Biochemist: The target is an RNA polymerase sigma-70 region 2 domain-containing protein from unclassified Nocardioides: MSTVDASRGAKPDADLLLCLAETAPGPDRVRLERQVVRLHKMMARDIARCYVPLGVEQGRATRLALAALLRAVRTYDHSIRLDFERYATSLIQLELSRSLQSR

The starting antibody Fv, with heavy (HC) and light (LC) chains each numbered sequentially, is: VH: EVQLVESGGGLVQPGGSLRLSCAASGFTIIIFGMHWVRQAPGKGLEWVAGIDLYYGTTYYADSVKGRFTISADTSKNTAYLQMNSLRAEDTAVYYCARSDSWAIPDLPYWGQGTLVTVSS VL: DIQMTQSPSSLSASVGDRVTITCRASQDIGKVYAWYQQKPGKAPKLLISWITRFQSGVPSRFSGSGSGTDFTLTISSLQPEDFATYYCQQSYDYPLTFGQGTKVEIK

Folding the sequences together gives this model.
């Protein structure tokens, strides 16, 4: 019986940081949002890497994943009752999957 | 285009075993969620099992836990459902389905289903 | 496990009617749900999900709403091809669970 959660070591709670960003003045909000992006860049790149063998050029795959991560930060709705990593992973995967389906 | 083709259904006696296959084409299964959903004759949908191949995590409905095993062979781009200790109530059409995300597993792609009948 | 309870279990309506199907989750699932259509002898078809909003090729007469525990699927003007069984599904937590289905019959 395995509980494999995304516990990859201690890091700031993205949900808390984005909650703080929601009420912060403009410059502080941007700083907090960028911190969340920075903490998850490697996750986004790891997901993107899985799509390169499927025919997405590596630079494009990385750019699409990072764009989706930024969109996840800006659209995260605390009422969805998912943690940020679960939400962001879904948006990154959706964006990359769409790139494989387009012609 | 995405296609899922189930096979391996048939008639089996209670207590028997059967292995279902889901051959995927138009995508590689390693980065998607693969699921089995069943529907007993005249009944509703019941999710049975799912696998997140990226993290290697498997999930089961309580009704099949300990009896069924979901797996995949990425070299064959095929998911499997090993069904052991079969019971009459396992009689159903078994669908293979794919989610675009293991994190929010909506099921936009389905196969046509394979019938499993468990009777003496 | 999260139970999904659909209402009604069946309904009859005429072409052009507005049809509403409801689904209740046994706990707050936010907006993490989906709606499926299944015609006799066919696999289910995803109509609406929160993450993708609408699937390609789904008519605009279908809409979904709700958050928390109560959700609705609305067909604004029922067409003959909408005769089917509809299922809600929560994608919030494993095990994934479906409602018991709503059969829509055309008068």
């Amino acid at each position: 019986m395995s509980t494999v959660d995304a516990s990859r070591g201690a890091k700031p709670d993205a949900d808390l940081l984005l909650c703080l960003a929601e009420t912060a003045p403009g410059p502080d909000r941007v700083r907090l949002e960028r911190q969340v992006v920075r903490l998850h860049k490697m996750m986004a790149r790891d997901i993107a890497r899985c799509y390169v063998p499927l025919g997405v050029e590596q630079g494009r795959a990385t750019r699409l994943a990072l764009a989706a991560l930024l969109r996840a930060v800006r659209t995260y709705d605390h009422s969805i009752r998912l943690d940020f990593e679960r939400y962001a992973t879904s948006l990154i995967q959706l964006e990359l999957s769409r790139s494989l389906q387009s012609r | 285009e995405v296609q899922l083709v189930e096979s391996g259904g048939g008639l089996v006696q209670p207590g028997g075993s059967l292995r279902l296959s889901c051959a995927a084409s138009g995508f590689t299964i390693i980065i998607f969620g693969m699921h089995w959903v069943r529907q007993a004759p005249g009944k509703g949908l019941e999710w049975v099992a799912g696998i997140d191949l990226y993290y290697g995590t498997t999930y089961y409905a309580d009704s099949v836990k300990g009896r069924f095993t979901i797996s995949a062979d990425t070299s064959k781009n095929t998911a499997y459902l090993q069904m052991n200790s079969l019971r009459a109530e396992d009689t159903a059409v078994y669908y293979c389905a794919r989610s675009d995300s293991w994190a929010i597993p909506d099921l936009p792609y389905w196969g046509q289903g394979t019938l499993v009948t468990v009777s003496s | 496990d999260i139970q999904m309870t659909q209402s009604p279990s069946s309904l009859s309506a005429s072409v052009g009617d507005r049809v509403t199907i409801t689904c209740r989750a046994s706990q707050d699932i936010g907006k993490v749900y989906a709606w499926y259509q299944q015609k006799p002898g066919k696999a289910p078809k995803l109509l609406i999900s929160w993450i993708t909003r609408f699937q390609s090729g789904v008519p605009s007469r279908f809409s979904g709403s709700g958050s928390g525990t109560d959700f609705t699927l609305t067909i604004s003007s029922l067409q003959p091809e909408d005769f089917a069984t509809y299922y809600c599904q929560q994608s919030y937590d494993y095990p994934l669970t479906f409602g018991q289905g709503t059969k829509v019959e055309i008068k």

Structural biologist: All structures here are modelled, and the binding effects are predicted from them rather than measured.

Biochemist: HC Ala103 touches target Arg86 and Thr89, HC Ile104 touches Leu82 and Ser90, and HC Pro105 has no steady partner. Would Ala103 to Asp, Ile104 to Leu and Pro105 to Gln make binding worse or better?

Structural biologist: Worse, by prediction, with no reliable bound arrangement. The loop's shape may change, but no single substitution can be blamed.

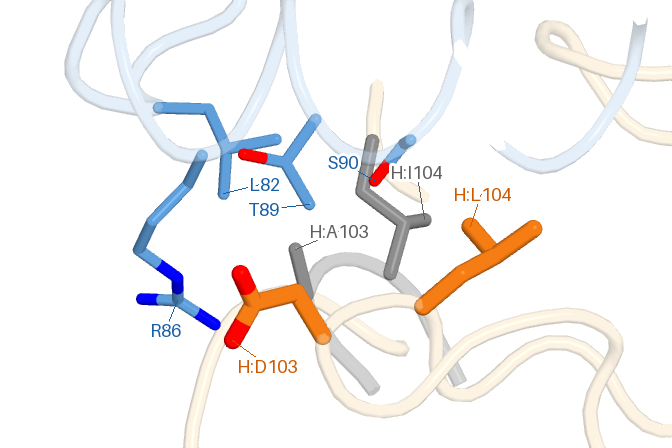
HC Ala103 to Asp and Ile104 to Leu (old gray, new orange) beside target Leu82, Arg86, Thr89 and Ser90 (blue). Only one of the repeated predictions is pictured each time, with dashes for its possible hydrogen bonds; only those that persist from model to model count as bonds in the text.

Biochemist: LC Lys31 salt-bridges target Asp77, LC Trp50 touches Ile80 and Tyr87, and LC Ser91's backbone hydrogen-bonds Arg86. What do Lys31 to Arg, Trp50 to Leu and Ser91 to Ile do to the interaction?

Structural biologist: They tighten the predicted interaction, making this mutant the incumbent. Leu50 keeps target Tyr87 and Ile91 keeps the backbone bond. Arg31 hydrogen-bonds target Ser79, perhaps offsetting lost HC bonds to Ser90.

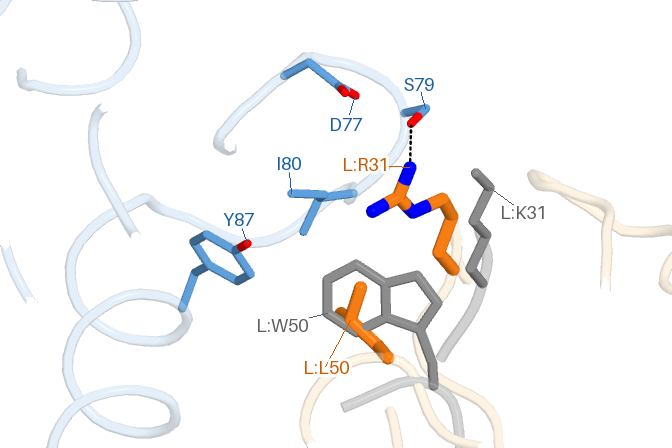
LC Lys31 to Arg and Trp50 to Leu beside target Asp77, Ser79, Ile80 and Tyr87.

Biochemist: HC Phe32 grazes target Ser97 and Leu100, while HC Ile104 meets Leu82 and Ser90. Is binding enhanced by Phe32 to Tyr with Ile104 to Thr?

Structural biologist: No, predicted binding is greatly diminished. No dependable complex emerges, so contacts cannot explain why.

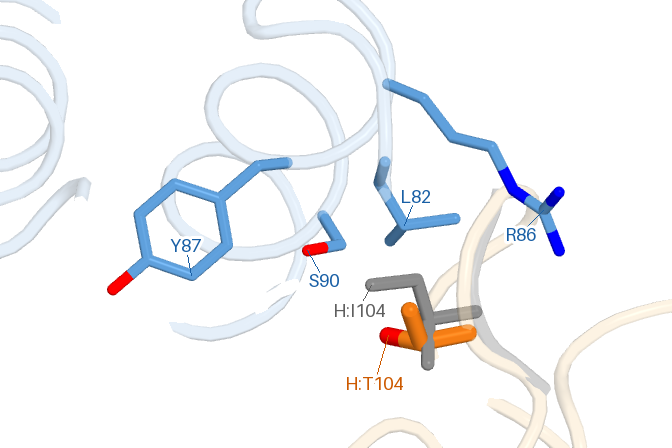
HC Ile104 to Thr, overlaid on the earlier pose, near target Leu82 and Ser90.

Biochemist: HC Trp102 brushes target Thr89 and Gln93, and LC Gly30 skims the Ser79–Arg81 loop. Does Trp102 to Lys with Gly30 to Val hurt or help?

Structural biologist: It hurts badly in the model, leaving placement uncertain. Valine may restrict a backbone that needs glycine's freedom.

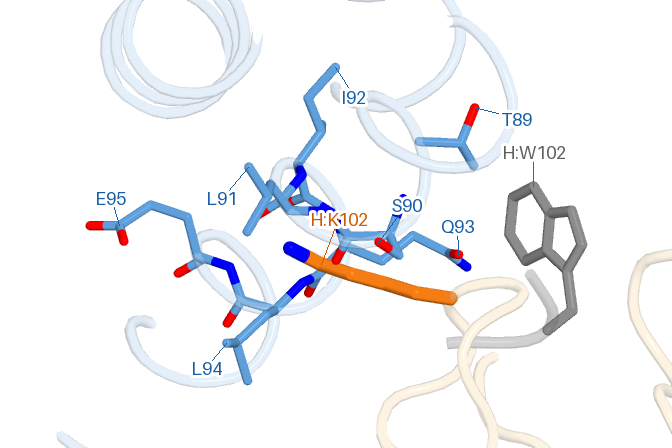
HC Trp102 to Lys, overlaid on the earlier pose, near target Thr89 and Gln93.

Biochemist: HC Thr28 rests on target Leu54, and HC Ile104 on Leu82 and Ser90. Would Thr28 to Gln with Ile104 to Thr make binding worse or better?

Structural biologist: Better, as computed, and this becomes the incumbent. Gln28 has no steady contact and Thr104 keeps target Ser90. The gain may be indirect, since LC Leu50 now reaches target Ile80 and LC Gln55 reaches Leu94.

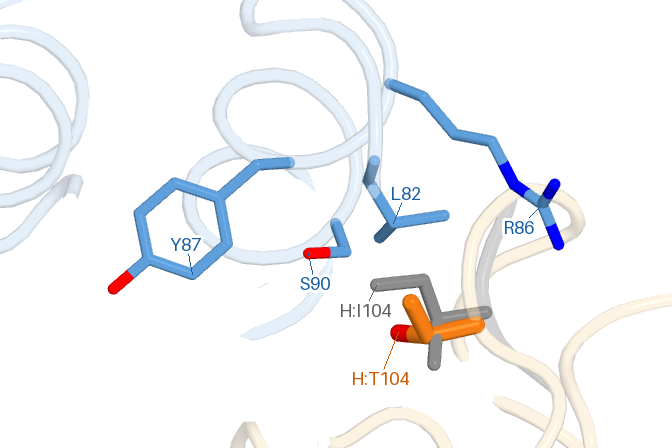
HC Ile104 to Thr beside target Leu82 and Ser90.

Biochemist: HC Phe32 and Asp100 touch target Ser97, and HC Tyr54 touches Cys50. What do Phe32 to Tyr, Tyr54 to Arg and Asp100 to Val do?

Structural biologist: They tighten the modelled interaction and are carried forward. Tyr32 hydrogen-bonds target Tyr51 and Ser97, Val100 meets target Leu94, and Arg54 lacks a steady partner. An added hydroxyl and a nonpolar replacement for a charge plausibly suit these helices. Tyr32 and Thr104 fare poorly together in the earlier mutant, so context seems to matter.

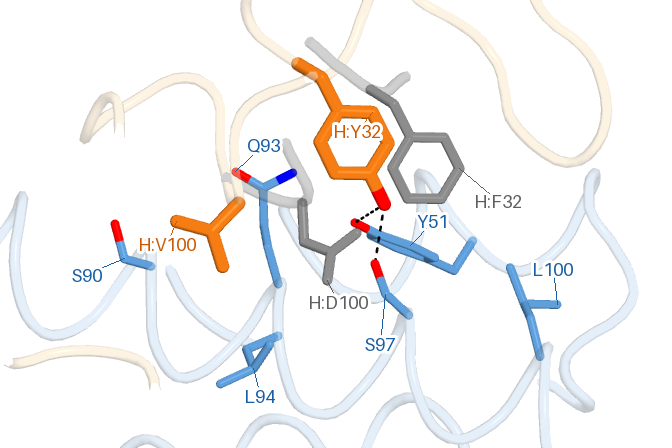
HC Asp100 to Val and Phe32 to Tyr beside target Tyr51, Leu94 and Ser97.

Biochemist: HC Ser101 hydrogen-bonds target Ser90 and touches Gln93. LC Val32 skims target Ile80–Leu82, while LC Gln55 touches Leu94 and hydrogen-bonds Arg98. Is binding enhanced by Ser101 to Asp, Val32 to Ile and Gln55 to Tyr?

Structural biologist: No, expected binding falls sharply, without a trustworthy pose. Replacing two hydrogen-bonding residues may be costly.

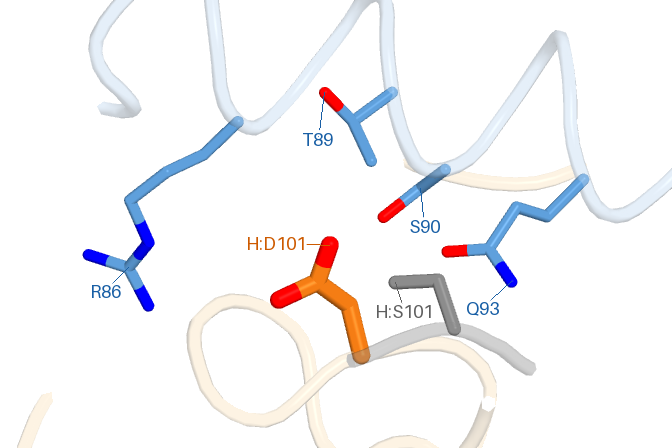
HC Ser101 to Asp, overlaid on the earlier pose, near target Ser90 and Gln93.

Biochemist: From those same contacts, does HC Ser101 to Asp with LC Val32 to Ala hurt or help?

Structural biologist: It severely hurts predicted binding, again leaving the pose unresolved. Suspicion falls on the shared aspartate, whose charge would be expensive to bury, though it never appears alone.

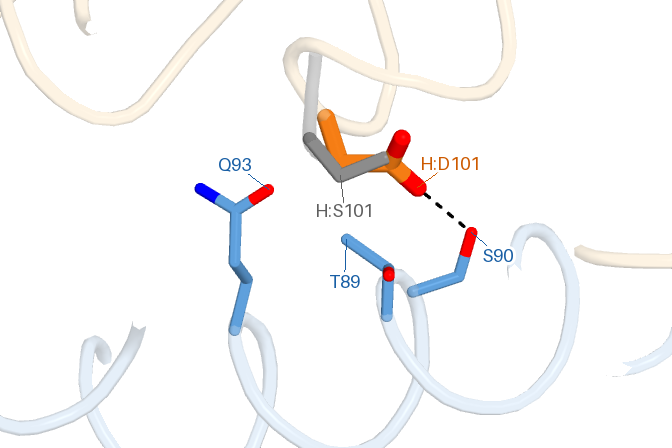
HC Ser101 to Asp beside target Thr89, Ser90 and Gln93.

Biochemist: HC Ser101 bonds to target Ser90, LC Ile29 grazes Ile80 and Arg81, and LC Ile51 lies against Tyr87 and Ser90. Would Ser101 to Arg, Ile29 to Lys and Ile51 to Lys make binding worse or better?

Structural biologist: Far worse, by prediction, with no settled complex. Three added positive charges probably suit this arginine-rich surface poorly.

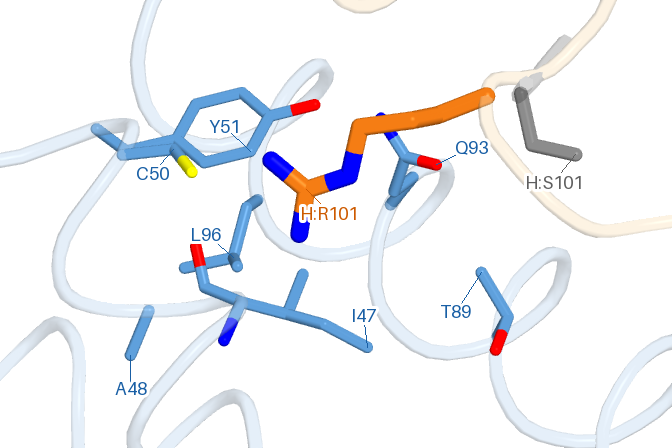
HC Ser101 to Arg, overlaid on the earlier pose, near target Tyr51, Thr89 and Gln93.

Biochemist: HC Ala103 contacts target Arg86 and Thr89, HC Thr104 touches Leu82 and hydrogen-bonds Ser90, and LC Ile29 brushes Ile80 and Arg81. What do Ala103 to Trp, Thr104 to Ser and Ile29 to Leu do?

Structural biologist: They greatly loosen the computed interaction, and the pose changes. Trp103 reaches target Ile47, Cys50 and Tyr51, while Ser104 only grazes target Gln93 and Leu29 skims target Leu94 and Ser97. The bulky ring may gain its contacts by displacing the antibody.

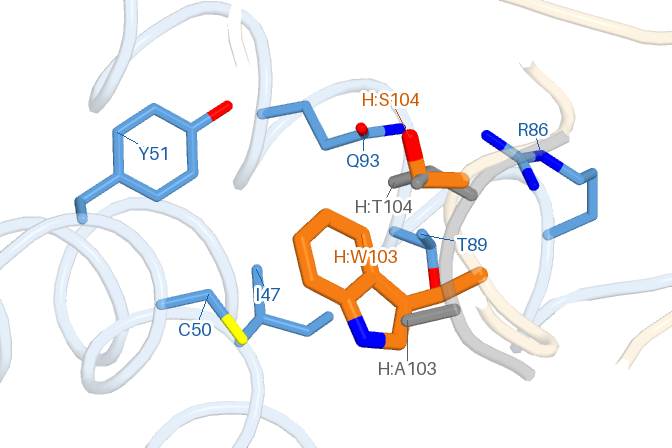
HC Ala103 to Trp and Thr104 to Ser near target Tyr51, Arg86 and Gln93, with the old binder overlaid on the new pose.

Biochemist: LC Arg31 now salt-bridges target Asp77 and contacts Ser79 and Ile80, while LC Ile51 meets Tyr87 and Ser90. Is binding enhanced by Arg31 to Ile with Ile51 to Ala?

Structural biologist: No, it is much diminished in the model, with no convincing placement. Losing both a charge pair and nonpolar packing is the likely cost.

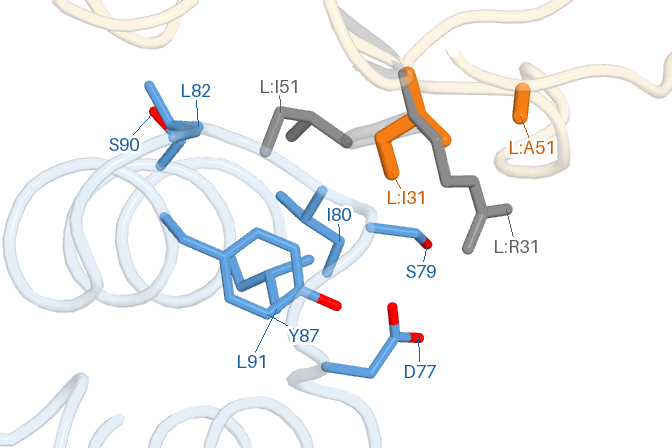
LC Arg31 to Ile and Ile51 to Ala, overlaid on the earlier pose, near target Asp77 and Tyr87.

Biochemist: HC Trp102 now covers target Ile47, Cys50, Thr89 and Gln93, HC Tyr109 hydrogen-bonds Gln101, and LC Gly30 skims Ser79–Arg81. Do Trp102 to Gly, Tyr109 to Arg and Gly30 to Tyr hurt or help?

Structural biologist: They hurt predicted binding heavily, and the arrangement is uncertain. Among other possible causes, glycine would leave the tryptophan's patch uncovered.

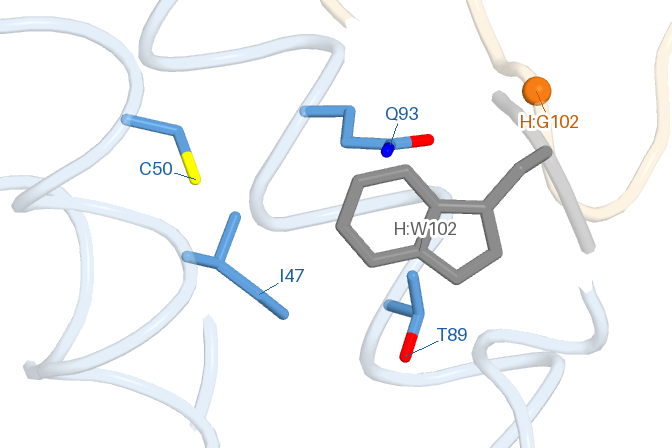
HC Trp102 to Gly beside target Ile47, Cys50, Thr89 and Gln93.

Biochemist: HC Ile31 contacts target Cys50, Tyr51 and Gln93, HC Tyr109 bonds to Gln101, and LC Ile51 touches Tyr87 and Ser90. Would Ile31 to Asp, Tyr109 to Ser and Ile51 to Arg make binding worse or better?

Structural biologist: Much worse, as modelled, with no reliable pose. Charged groups are probably poor substitutes for two packed isoleucines.

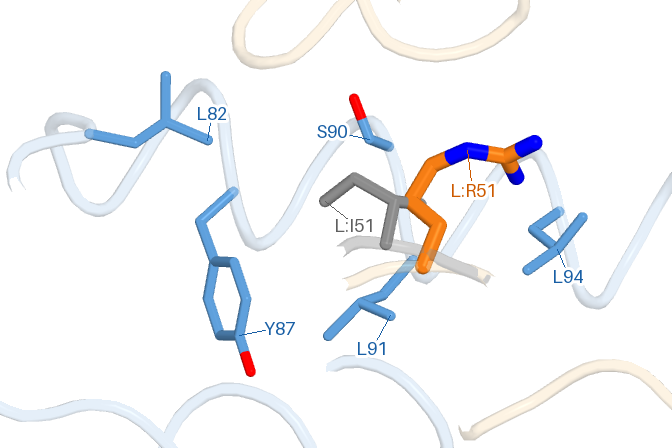
LC Ile51 to Arg, overlaid on the earlier pose, near target Tyr87 and Ser90.

Biochemist: HC Tyr32 hydrogen-bonds target Tyr51 and Ser97, LC Thr52 touches Leu94, and LC Tyr92 hydrogen-bonds Arg81. What do Tyr32 to Ile, Thr52 to Tyr and Tyr92 to Glu do?

Structural biologist: They loosen the predicted interaction drastically. Tyr52 keeps target Leu94 and Glu92 salt-bridges target Arg86, but Ile32 merely brushes target Tyr51 and Gln93. The new charge pair apparently cannot repay the lost tyrosine contacts.

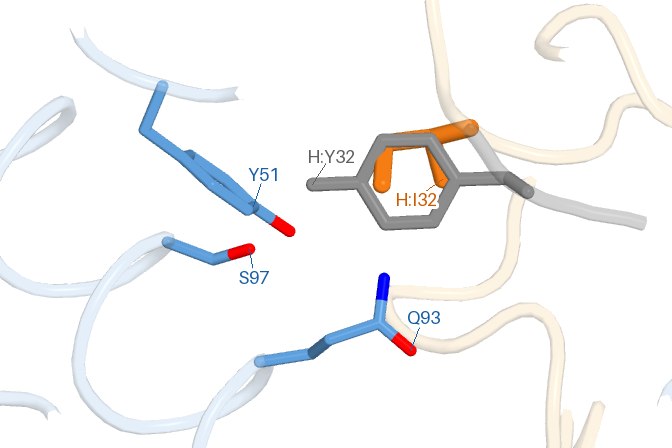
HC Tyr32 to Ile beside target Tyr51, Gln93 and Ser97.

Biochemist: HC Val100 touches target Leu94, LC Asp28 salt-bridges Arg81, and LC Leu50 meets Ile80 and Tyr87. Is binding enhanced by Val100 to Trp, Asp28 to Tyr and Leu50 to Trp?

Structural biologist: No, computed binding drops steeply. All three rings keep those neighbours, and Trp50 adds target Leu82, but the salt bridge disappears. Packing against target Cys50, Thr75 and Ser79 also suffers, suggesting that the extra bulk disturbs the fit.

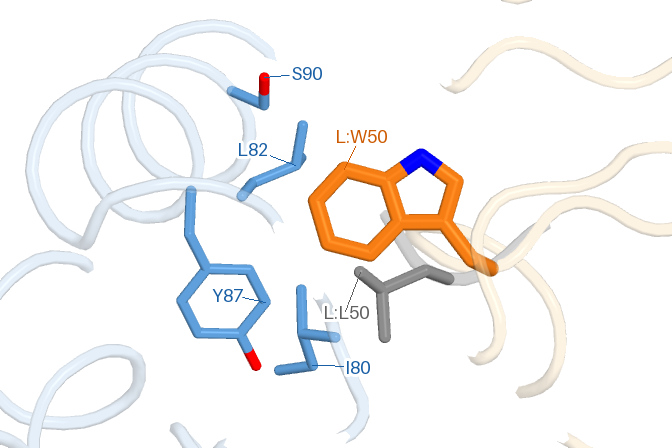
LC Leu50 to Trp beside target Ile80, Leu82 and Tyr87.

Biochemist: HC Trp102 spans target Ile47, Cys50, Thr89 and Gln93, and LC Tyr92 bonds to Arg81. Does Trp102 to Tyr with Tyr92 to Glu hurt or help?

Structural biologist: It hurts, by prediction. Glu92 salt-bridges target Arg81, but Tyr102 misses target Ile47 and Cys50, and LC Arg31 releases Ile80. The smaller ring seems unable to span the patch.

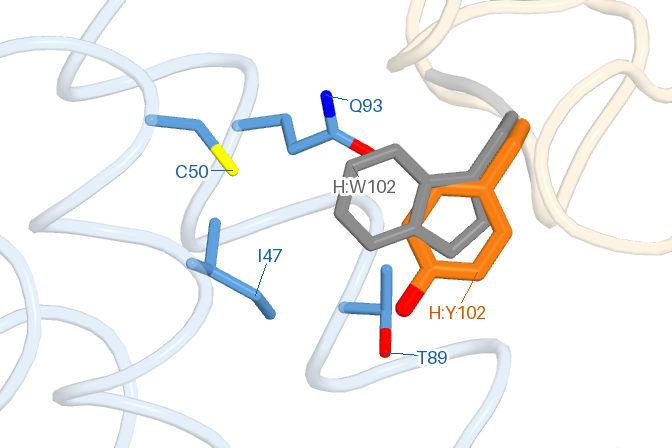
HC Trp102 to Tyr beside target Ile47, Cys50, Thr89 and Gln93.

Biochemist: HC Val100 meets target Leu94, HC Tyr109 bonds to Gln101, and LC Phe54 rests against Arg71, Thr75 and Leu91. Would Val100 to Ala, Tyr109 to Trp and Phe54 to Leu make binding worse or better?

Structural biologist: Far worse in the model, which finds no dependable placement. Trimming two nonpolar side chains and removing a hydroxyl may weaken several contacts together.

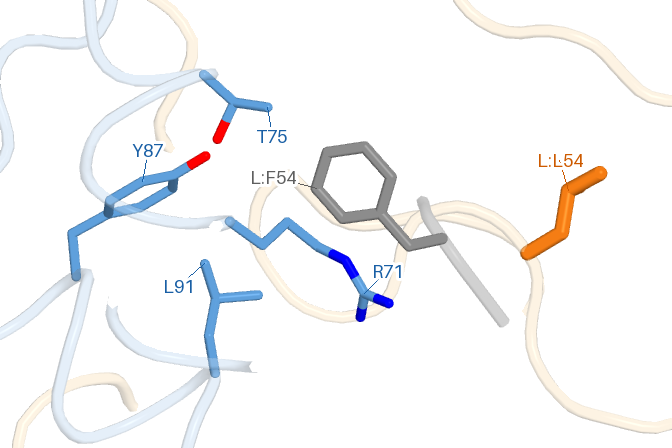
LC Phe54 to Leu, overlaid on the earlier pose, near target Arg71, Thr75 and Leu91.

Biochemist: HC Val100 touches target Leu94, HC Ser101 contacts Ser90 and Gln93, and LC Tyr92 holds Arg81. What do Val100 to Asn, Ser101 to Thr and Tyr92 to Asp do?

Structural biologist: They are expected to loosen the interaction greatly, and no clear pose emerges. Polar asparagine may suit leucine poorly, and threonine's methyl may crowd the serine's site.

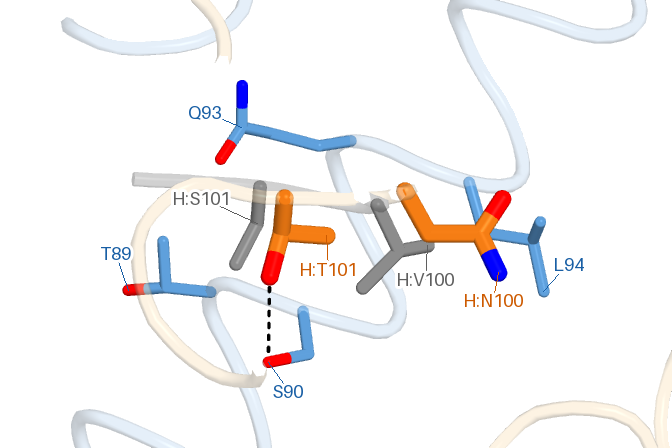
HC Ser101 to Thr and Val100 to Asn beside target Ser90, Gln93 and Leu94.

Biochemist: Which design is best overall?

Structural biologist: The incumbent, carrying HC Gln28, Tyr32, Arg54, Val100 and Thr104 with LC Arg31, Leu50 and Ile91. Its interface is confidently modelled, and its predicted binding is far better than the start's: VH: EVQLVESGGGLVQPGGSLRLSCAASGFQIIIYGMHWVRQAPGKGLEWVAGIDLRYGTTYYADSVKGRFTISADTSKNTAYLQMNSLRAEDTAVYYCARSVSWATPDLPYWGQGTLVTVSS VL: DIQMTQSPSSLSASVGDRVTITCRASQDIGRVYAWYQQKPGKAPKLLISLITRFQSGVPSRFSGSGSGTDFTLTISSLQPEDFATYYCQQIYDYPLTFGQGTKVEIK

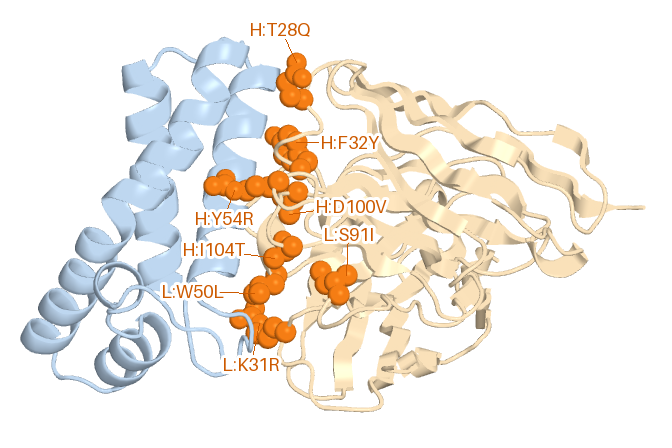
The final complex, with the target pale blue, the binder pale orange and changed side chains as orange spheres.

Biochemist: What does this target want from a binder?

Structural biologist: Along its helices, the predictions favor uncharged side chains of the proper size. In the HC, that means Tyr32 hydrogen-bonding target Tyr51 and Ser97, Val100 against target Leu94, a broad Trp102 over target Ile47 and Cys50, and small residues at 101, 103 and 104 near target Arg86 and Ser90. Nonpolar LC Leu50, Ile51 and Phe54 cover target Tyr87 and Leu91. At the target's loop, they favor complementary charges, LC Arg31 for Asp77 and LC Asp28 for Arg81, with LC Tyr92 alongside.

They disfavor charge at HC 101 or LC 51, acids at LC 92, a smaller HC 102, and bulky rings at HC 100 or 103. Because the substitutions come in groups, each preference remains an inference.